Fitting a nanobody to an acidic, partly oily surface

How does a binder grip a surface where carboxylates lie beside hydrocarbon? Charged groups need water or a polar partner, while nonpolar side chains favor burial. That is the problem posed by a largely helical site on the PTS mannose/fructose/sorbose transporter subunit IIB of Holdemania massiliensis. None of these binders has been made or assayed, and all structures and binding effects are computed.

The target sequence: MKITMARIDNRLLHGIVIAQYLPQADCQRIMVIDDEVANNPKKKEMMMFAKPDGYAASIIPLAKALENFKNSKYEGQRIFILAKTPQVFSALLEIGVPIPELIIGATDRLNEGIKLSNRAYISEEEADVCRHIQQLGTRIIVQHAPSVTPVDLSKIIH

The starting nanobody, our first lead: EVQLVESGGGLVQAGGFLRLSCELRGSTLGLLNMAWFRQAPGKEREFVAGMSRNTNYAEFVKGRFTISRDNAKSTVYLQMSSLKPEDTAIYFCARAEYYGGRWSEAYAVYWGRGTQVTVSS

Here is the predicted structure of the unmutated complex.
């Protein structure tokens, strides 16, 4: 099992992800880890309609993702993971899911907290979680779209 | 490899106090989100107190319990005062995420074995 791409995006599976990141992800499965979407049948169905043909999909809550990875459900698969917050990736790393790089693309928080880009702001609490992710060996970059020069998070927060 | 070791439980009379300790072994405590949960006989495990950058408390313990940490000792504490018989439970320390604006046992990554607290009337 291999995590080929990991991204924080407040819209999860949407235009820029589908059109620009997914073609580069080299993945078989798109995994959205988000309790709100996963537990809302209408939102889940809408997001499934956005999924391109040729990919397996999972739209699941965090607790289910942790259970499935602990049980090796995705053995041999290449996976692109989308979530809204760094807490998801911190939890995955701690149960032994290797994530070499995490992209902070876009957040619901705007104009408050720590500015990472015009599209991404994090709270002090989220910054603490990101520092922990870095300590576990994950490189964190800030990048809204593939055409944007990525900025290593270590140059923005310490 | 990573272990949570609770201690400090015991038998105490109503109105008394206890301090529970949870030592993290095999990793550094640092900025990790940590929480206390409890389970009374015949009941589901429930959130008690959580520590991220901020502290959060279940409504039933506000004003009576305080969560704190000592990074030098890699230890999280639960200071309990004004104890009531209904506080009788096994208390579990957890490495858990504060996620979606809440603490939940579903977001626990690691659990301790628990320490018994018994409050007599």
């Amino acid at each position: 099992m291999k995590i080929t791409m990991a991204r924080i995006d407040n819209r999860l599976l949407h235009g820029i992800v589908i059109a620009q990141y997914l073609p580069q992800a080299d993945c078989q499965r798109i995994m959205v880890i988000d309790d709100e979407v996963a537990n809302n049948p209408k939102k889940k169905e809408m997001m499934m309609f956005a999924k391109p043909d040729g990919y397996a999909a999972s739209i699941i809550p965090l607790a289910k993702a942790l259970e499935n990875f602990k049980n090796s459900k995705y053995e041999g698969q290449r996976i692109f993971i989308l979530a809204k917050t760094p807490q998801v990736f911190s939890a995955l790393l701690e149960i032994g899911v290797p994530i070499p790089e995490l992209i902070i693309g876009a957040t619901d928080r705007l104009n408050e907290g720590i500015k990472l880009s015009n599209r991404a702001y994090i709270s002090e609490e989220e910054a603490d979680v990101c520092r922990h992710i870095q300590q576990l060996g994950t490189r964190i970059i800030v990048q809204h779209a593939p055409s944007v020069t990525p900025v290593d998070l270590s140059k923005i927060i310490h | 490899e990573v272990q949570l070791v609770e201690s400090g439980g015991g038998l105490v009379q109503a109105g008394g106090f206890l301090r529970l300790s949870c030592e993290l072994r095999g990793s550094t405590l640092g900025l990790l989100n940590m929480a206390w949960f409890r389970q009374a006989p015949g009941k589901e495990r429930e959130f008690v107190a959580g520590m991220s950058r901020n502290t959060n408390y279940a409504e039933f313990v506000k004003g009576r319990f305080t969560i704190s940490r000592d990074n030098a000792k890699s230890t999280v504490y639960l200071q309990m005062s004004s104890l009531k018989p209904e506080d009788t439970a096994i208390y579990f320390c957890a490495r858990a995420e504060y996620y979606g604006g809440r603490w939940s046992e579903a977001y626990a990554v690691y659990w301790g074995r628990g320490t018994q607290v018994t409050v007599s009337s």

Numbering runs sequentially along each chain, with no antibody scheme. Swaps are always in the binder, and each mutant is built from and compared with the current lead.

Can L31F/R95N out-bind the starting design in the model? Prediction: no, it falls far short. The binder's Leu31 in CDR1 rests against the target's Asp128, and Arg95 in CDR3 makes a salt bridge to the target's Glu94 and a hydrogen bond to its Ser90. The mutant has no reliable pose. Short, neutral asparagine cannot replace that bridge, though the bulkier Phe31 may also matter.

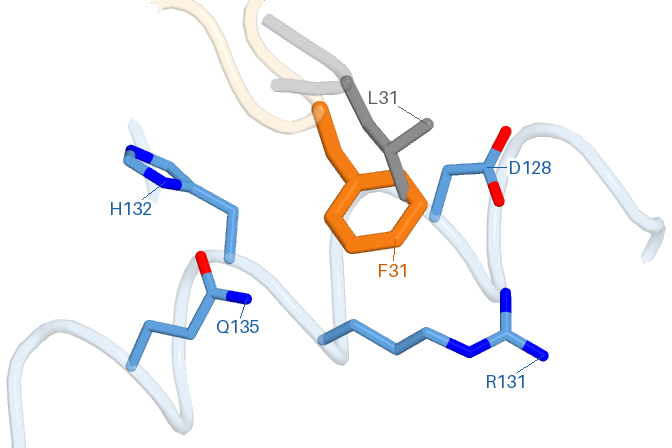
L31F on the earlier pose, near the target's Asp128 and His132, with the old side chain gray, the new one orange and target residues blue. Here and below, any dashes link polar atoms that lie close in one sampled model; the text counts only contacts that most of the models share.

How should G100N/V109L rank against the current lead? Prediction: above it. In CDR3, Val109 covers the target's Ala91 and Glu94, and the longer leucine also reaches its Leu66 and Ile95. The binder's Asn100 only grazes the target's Asp35, where glycine had no steady contact. Fuller nonpolar burial plausibly outweighs a few contacts lost elsewhere, although neither swap is tried alone. Both are carried forward.

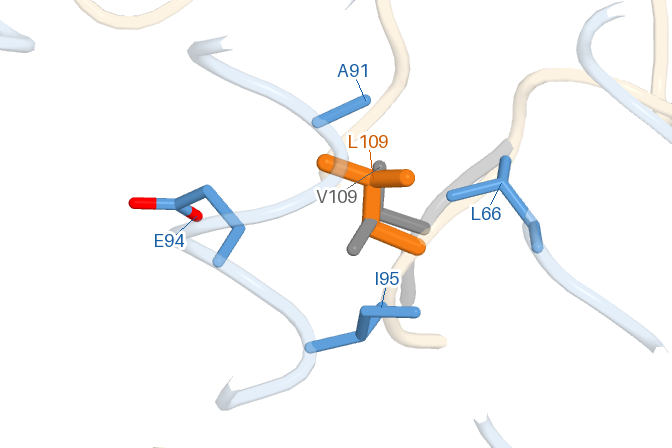
V109L beside the target's Leu66, Ala91, Glu94 and Ile95.

Which way does predicted affinity move with Y110L? Prediction: it stays about where it is. Tyr110 in CDR3 leans on the target's Glu94 and hydrogen-bonds to its backbone, whereas leucine makes no lasting contact. The binder's Leu109 also loses some packing while its Glu97 gains some. The contacts do not readily explain the tie, and the lead is kept.

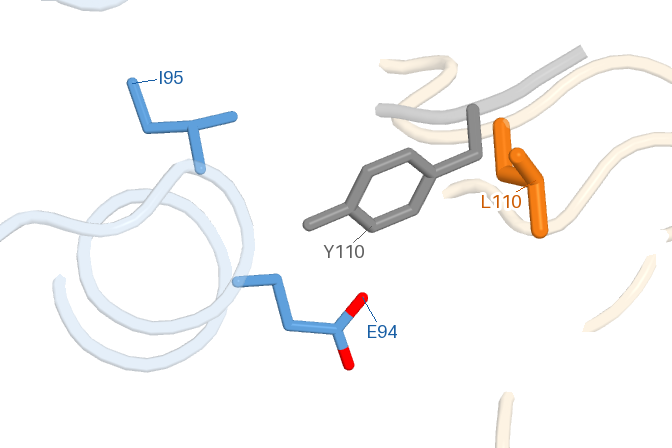
Y110L near the target's Glu94 and Ile95.

Suppose we make N33I/Y99V. Would we expect a poorer binder? Prediction: yes, a much poorer one. Asn33 in CDR1 has no steady contact, but Tyr99 in CDR3 lies against the target's Asp35, Leu62 and Val88. Valine probably cannot span that patch, though the resulting uncertain pose cannot be blamed on one swap.

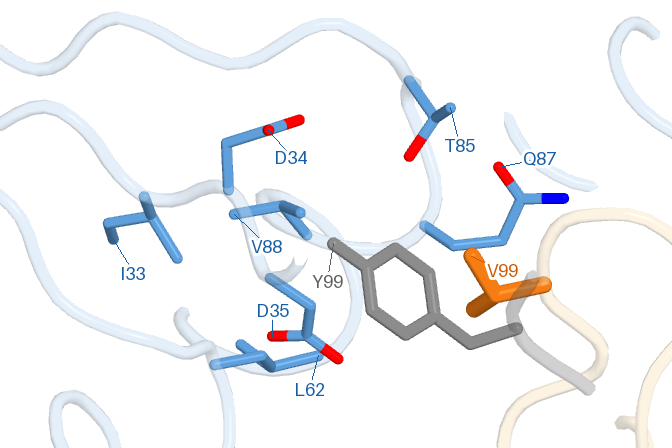
Y99V near the target's Asp35, Leu62 and Val88.

Can Y98T beat the current lead in the model? Prediction: no, it falls well behind. In the lead, the ring of CDR3's Tyr98 presses on the target's Glu125. Threonine alone is enough to leave the complex without a dependable pose, suggesting that the ring supplies needed surface or supports the loop.

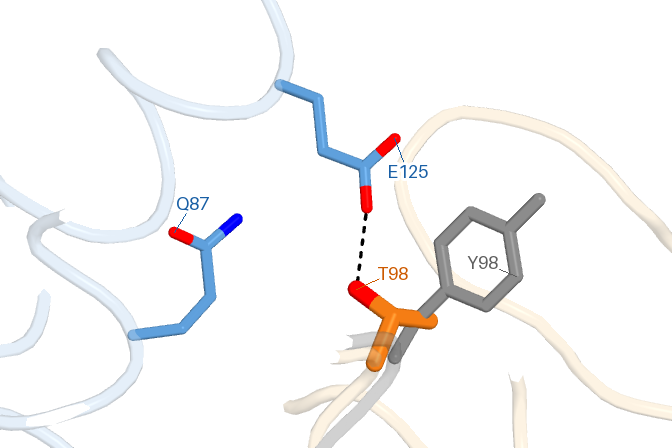
Y98T near the target's Gln87 and Glu125.

Where should R53K/R95Y rank against the current lead? Prediction: far below it. Arg53 in CDR2 forms salt bridges with the target's Glu124 and Asp128, while the binder's Arg95 pairs with the target's Glu94. Lysine keeps the charge but lacks arginine's broad hydrogen-bonding head, and tyrosine is neutral. Either could explain why no convincing pose emerges.

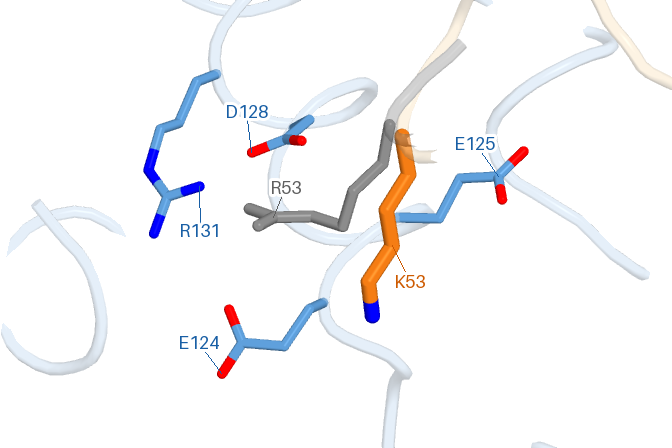
R53K on the earlier pose, near the target's Glu124, Glu125 and Asp128.

In which direction does R53H/Y107M send predicted affinity? Prediction: sharply downward. Histidine is shorter than the binder's Arg53 and mostly uncharged, so it probably serves the target's acids poorly. Methionine meanwhile replaces CDR3's Tyr107, which hydrogen-bonds to the target's Asp35 and touches its Leu62. The mutant's placement is too uncertain to show new contacts.

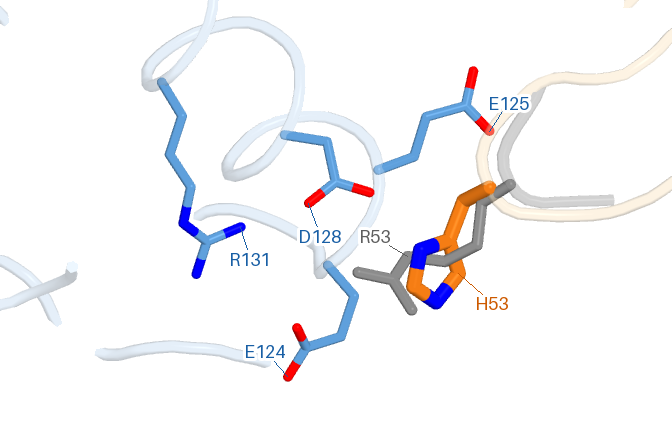
R53H near the target's Glu124, Glu125 and Asp128.

Suppose Y98F/Y107F were present. Would modelled binding suffer? Prediction: no, it is about as good as before. Both CDR3 rings keep their packing, Phe98 on the target's Glu125 and Phe107 on its Leu62. The hydrogen bond from position 107 to the target's Asp35 disappears, but the binder's Tyr99 supplies one, perhaps compensating. These two hydroxyls look dispensable, and the lead is unchanged.

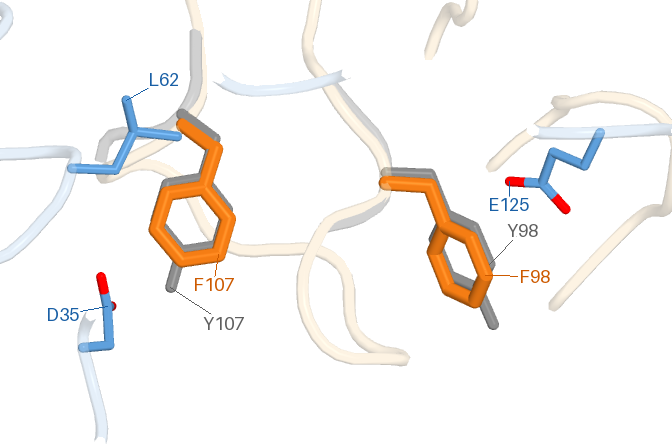
Y98F/Y107F with the target's Asp35, Leu62 and Glu125.

Can R95F/L109V outdo the current lead in the model? Prediction: no, it trails badly and has no trustworthy pose. Phenylalanine removes the salt bridge to the target's Glu94, and valine shortens the side chain reaching its Leu66 and Ile95. Since the starting design accommodates Val109, losing the arginine is the likelier cause.

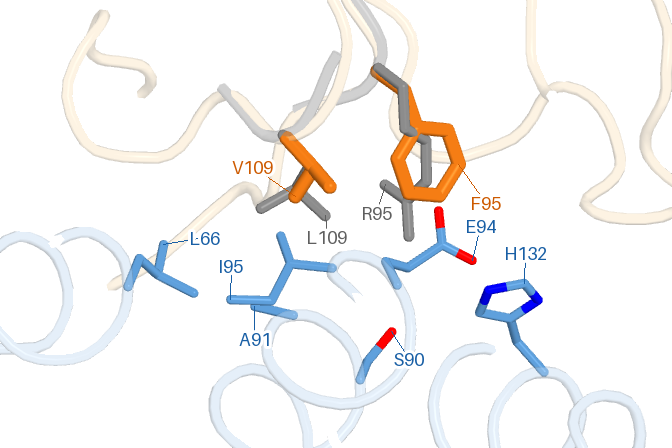
R95F/L109V on the earlier pose, near the target's Leu66, Glu94 and Ile95.

How should L32I/Y99F compare with the current lead? Prediction: far below it. Leu32 in CDR1 sits against the target's His132, and isoleucine moves its branch nearer the backbone. Phe99 keeps the ring but lacks a hydroxyl to offer the target's Asp35. The old contacts do not clearly explain why such modest swaps leave the pose unresolved.

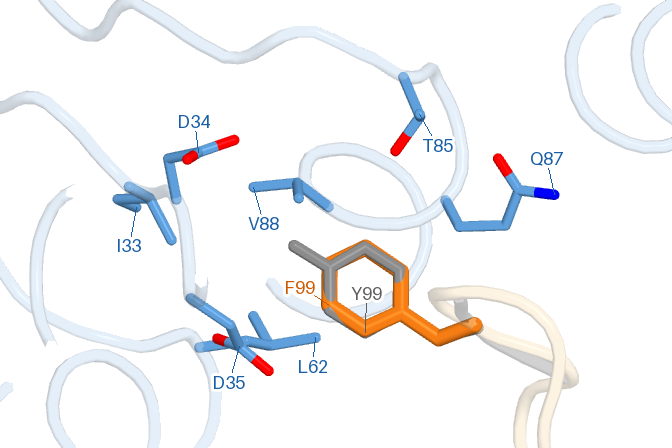
Y99F near the target's Asp35, Leu62 and Val88.

What does R53Y/Y99I do to predicted affinity? Prediction: it drives it steeply down. The binder gives up both the positive charge facing the target's Glu124 and Asp128 and the ring covering its Leu62 and Val88. No firm pose is found, and either loss could be responsible.

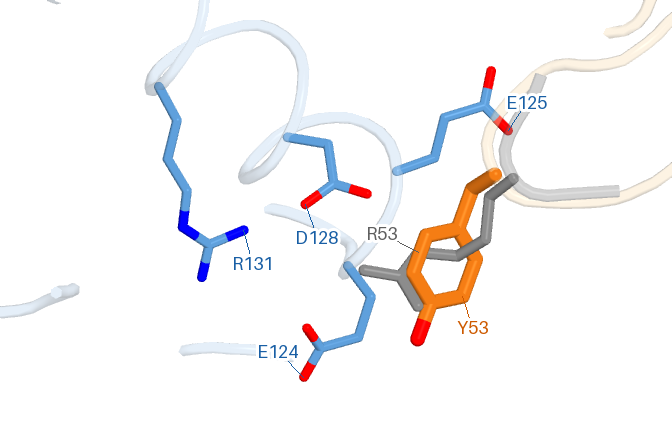
R53Y near the target's Glu124, Glu125 and Asp128.

Suppose we introduce L29F/A106E. Would we expect weaker binding? Prediction: no, stronger. Leu29 in CDR1 has no steady contact, whereas phenylalanine settles against the target's Glu94, His132 and Leu136. In CDR3, Ala106 brushes the target's Ala63 and Leu66, and glutamate brushes only Ala63. The ring's added surface is the likelier benefit, though the swaps are not separated. Both join the lead.

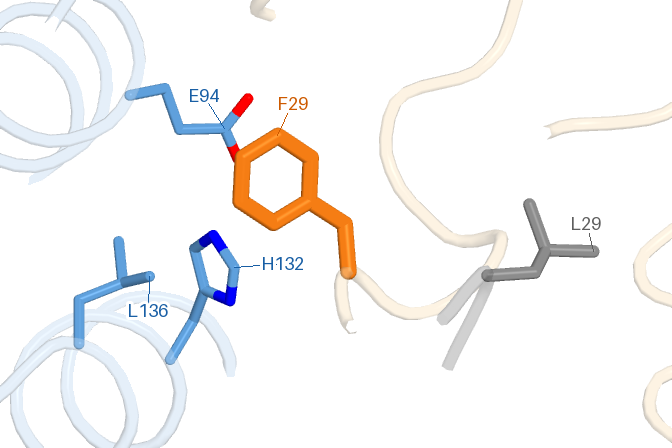
L29F with the target's Glu94, His132 and Leu136, the old binder laid onto the new pose.

Can F29L/L109H out-bind the current lead in the model? Prediction: no, it falls far short, with no credible pose. The binder loses its ring on the target's His132 and Leu136, and polar histidine replaces the leucine on the target's Leu66 and Ile95. Earlier leads tolerate Leu29, so suspicion falls mainly on His109.

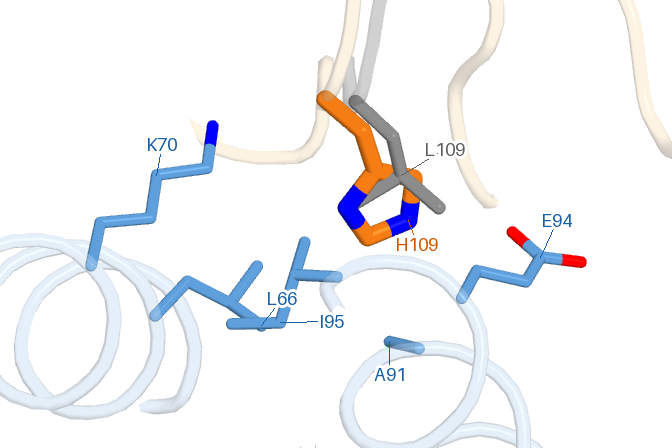
L109H near the target's Leu66, Ala91, Glu94 and Ile95.

How should L32K/N100E rank against the current lead? Prediction: well below it. In this lead, the binder's Leu32 lightly touches the target's Asp128, and its Asn100 the target's Asp35. Glu100 might repel Asp35, and Lys32 might be costly to bury despite the nearby acid. Without a reliable pose, both ideas remain conjecture.

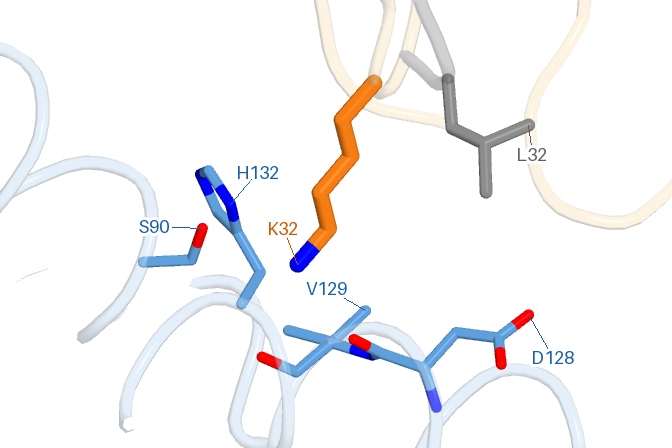
L32K on the earlier pose, near the target's Asp128 and His132.

Which way does predicted affinity go with Y99A/E106D? Prediction: a long way down, and the pose becomes doubtful. Alanine strips away the ring lying on the target's Asp35, Leu62 and Val88. Aspartate merely shortens a side chain that skims the target's Ala63, so the missing ring seems the greater loss.

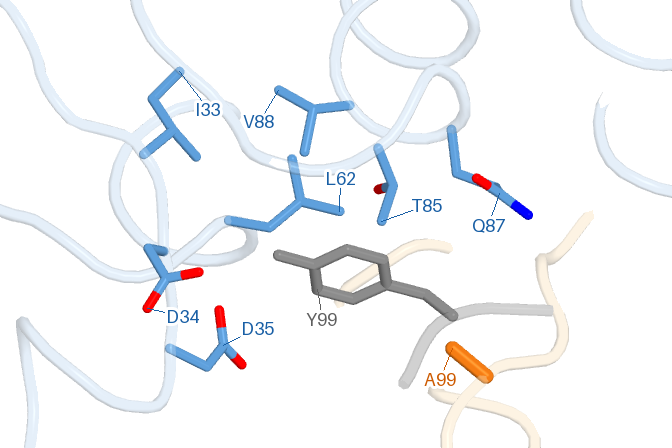
Y99A on the earlier pose, near the target's Asp35, Leu62 and Val88.

Suppose E97Y were present. Would the model give a poorer binder? Prediction: no, a better one. Glu97 in CDR3 touches the target's Ala91 but holds a negative charge near its Glu94. Tyrosine lies along the target's Gln87, Ser90, Ala91 and Glu94, hydrogen-bonding to Ser90 and Glu94. This single swap apparently trades repulsion for packing and polar bonds, and it is carried forward.

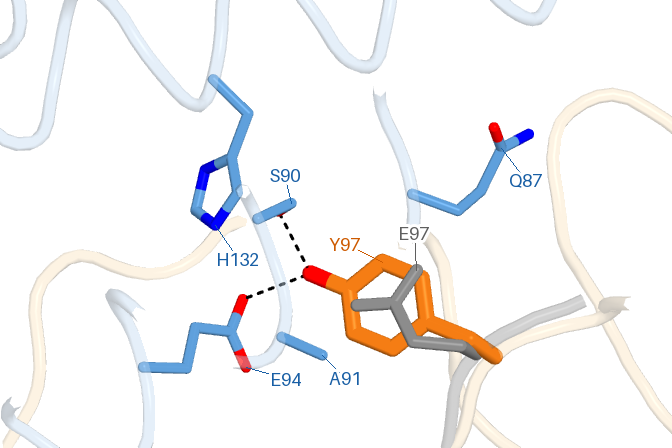
E97Y with the target's Gln87, Ser90, Ala91 and Glu94.

Can R95E/L109W surpass the current lead in the model? Prediction: no, it lags far behind and finds no secure pose. The binder's Arg95 now pairs with the target's Glu94 and hydrogen-bonds to its His132, so glutamate would put like charges together. Tryptophan may also overfill the space leucine occupies between the target's Leu66 and Ile95.

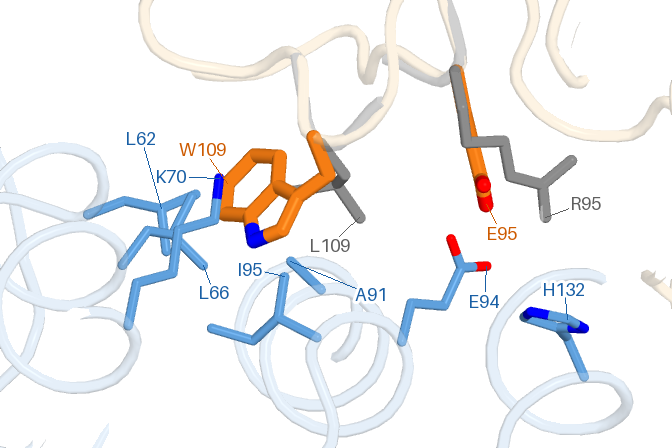
R95E/L109W on the earlier pose, near the target's Leu66, Glu94, Ile95 and His132.

The best design therefore carries L29F/E97Y/G100N/A106E/V109L. It is predicted to bind far better than the start, with a confidently modelled interface.

Its sequence: EVQLVESGGGLVQAGGFLRLSCELRGSTFGLLNMAWFRQAPGKEREFVAGMSRNTNYAEFVKGRFTISRDNAKSTVYLQMSSLKPEDTAIYFCARAYYYNGRWSEEYALYWGRGTQVTVSS

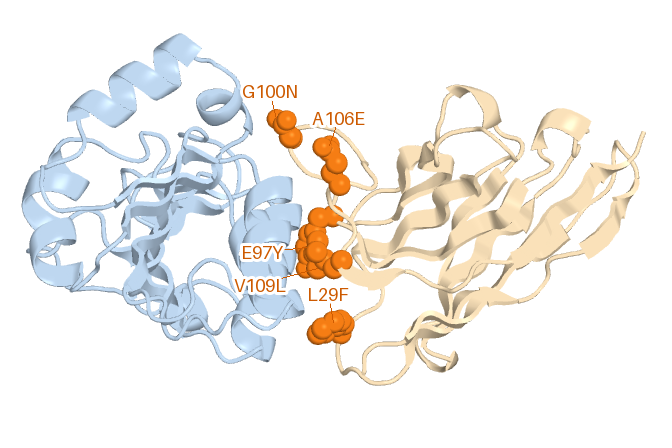
The final complex, with the target pale blue, the binder pale orange and side chains changed from the start as orange spheres.

So what does this target want? The predictions favor arginines at binder positions 53 and 95, facing the target's Glu124/Asp128 pair and Glu94 respectively. They favor leucine at 109 against the target's Leu66 and Ile95, phenylalanine at 29 against its His132 and Leu136, and tyrosine at 99 across its Asp35, Leu62 and Val88. Much of that evidence comes from paired swaps. Single swaps support tyrosine at 97 and a ring at 98, while 98 and 107 can spare their hydroxyls and 110 tolerates leucine. The predictions argue against removing either arginine, shrinking the rings at 98 or 99, making 109 polar or very bulky, and placing a negative charge beside the target's Glu94.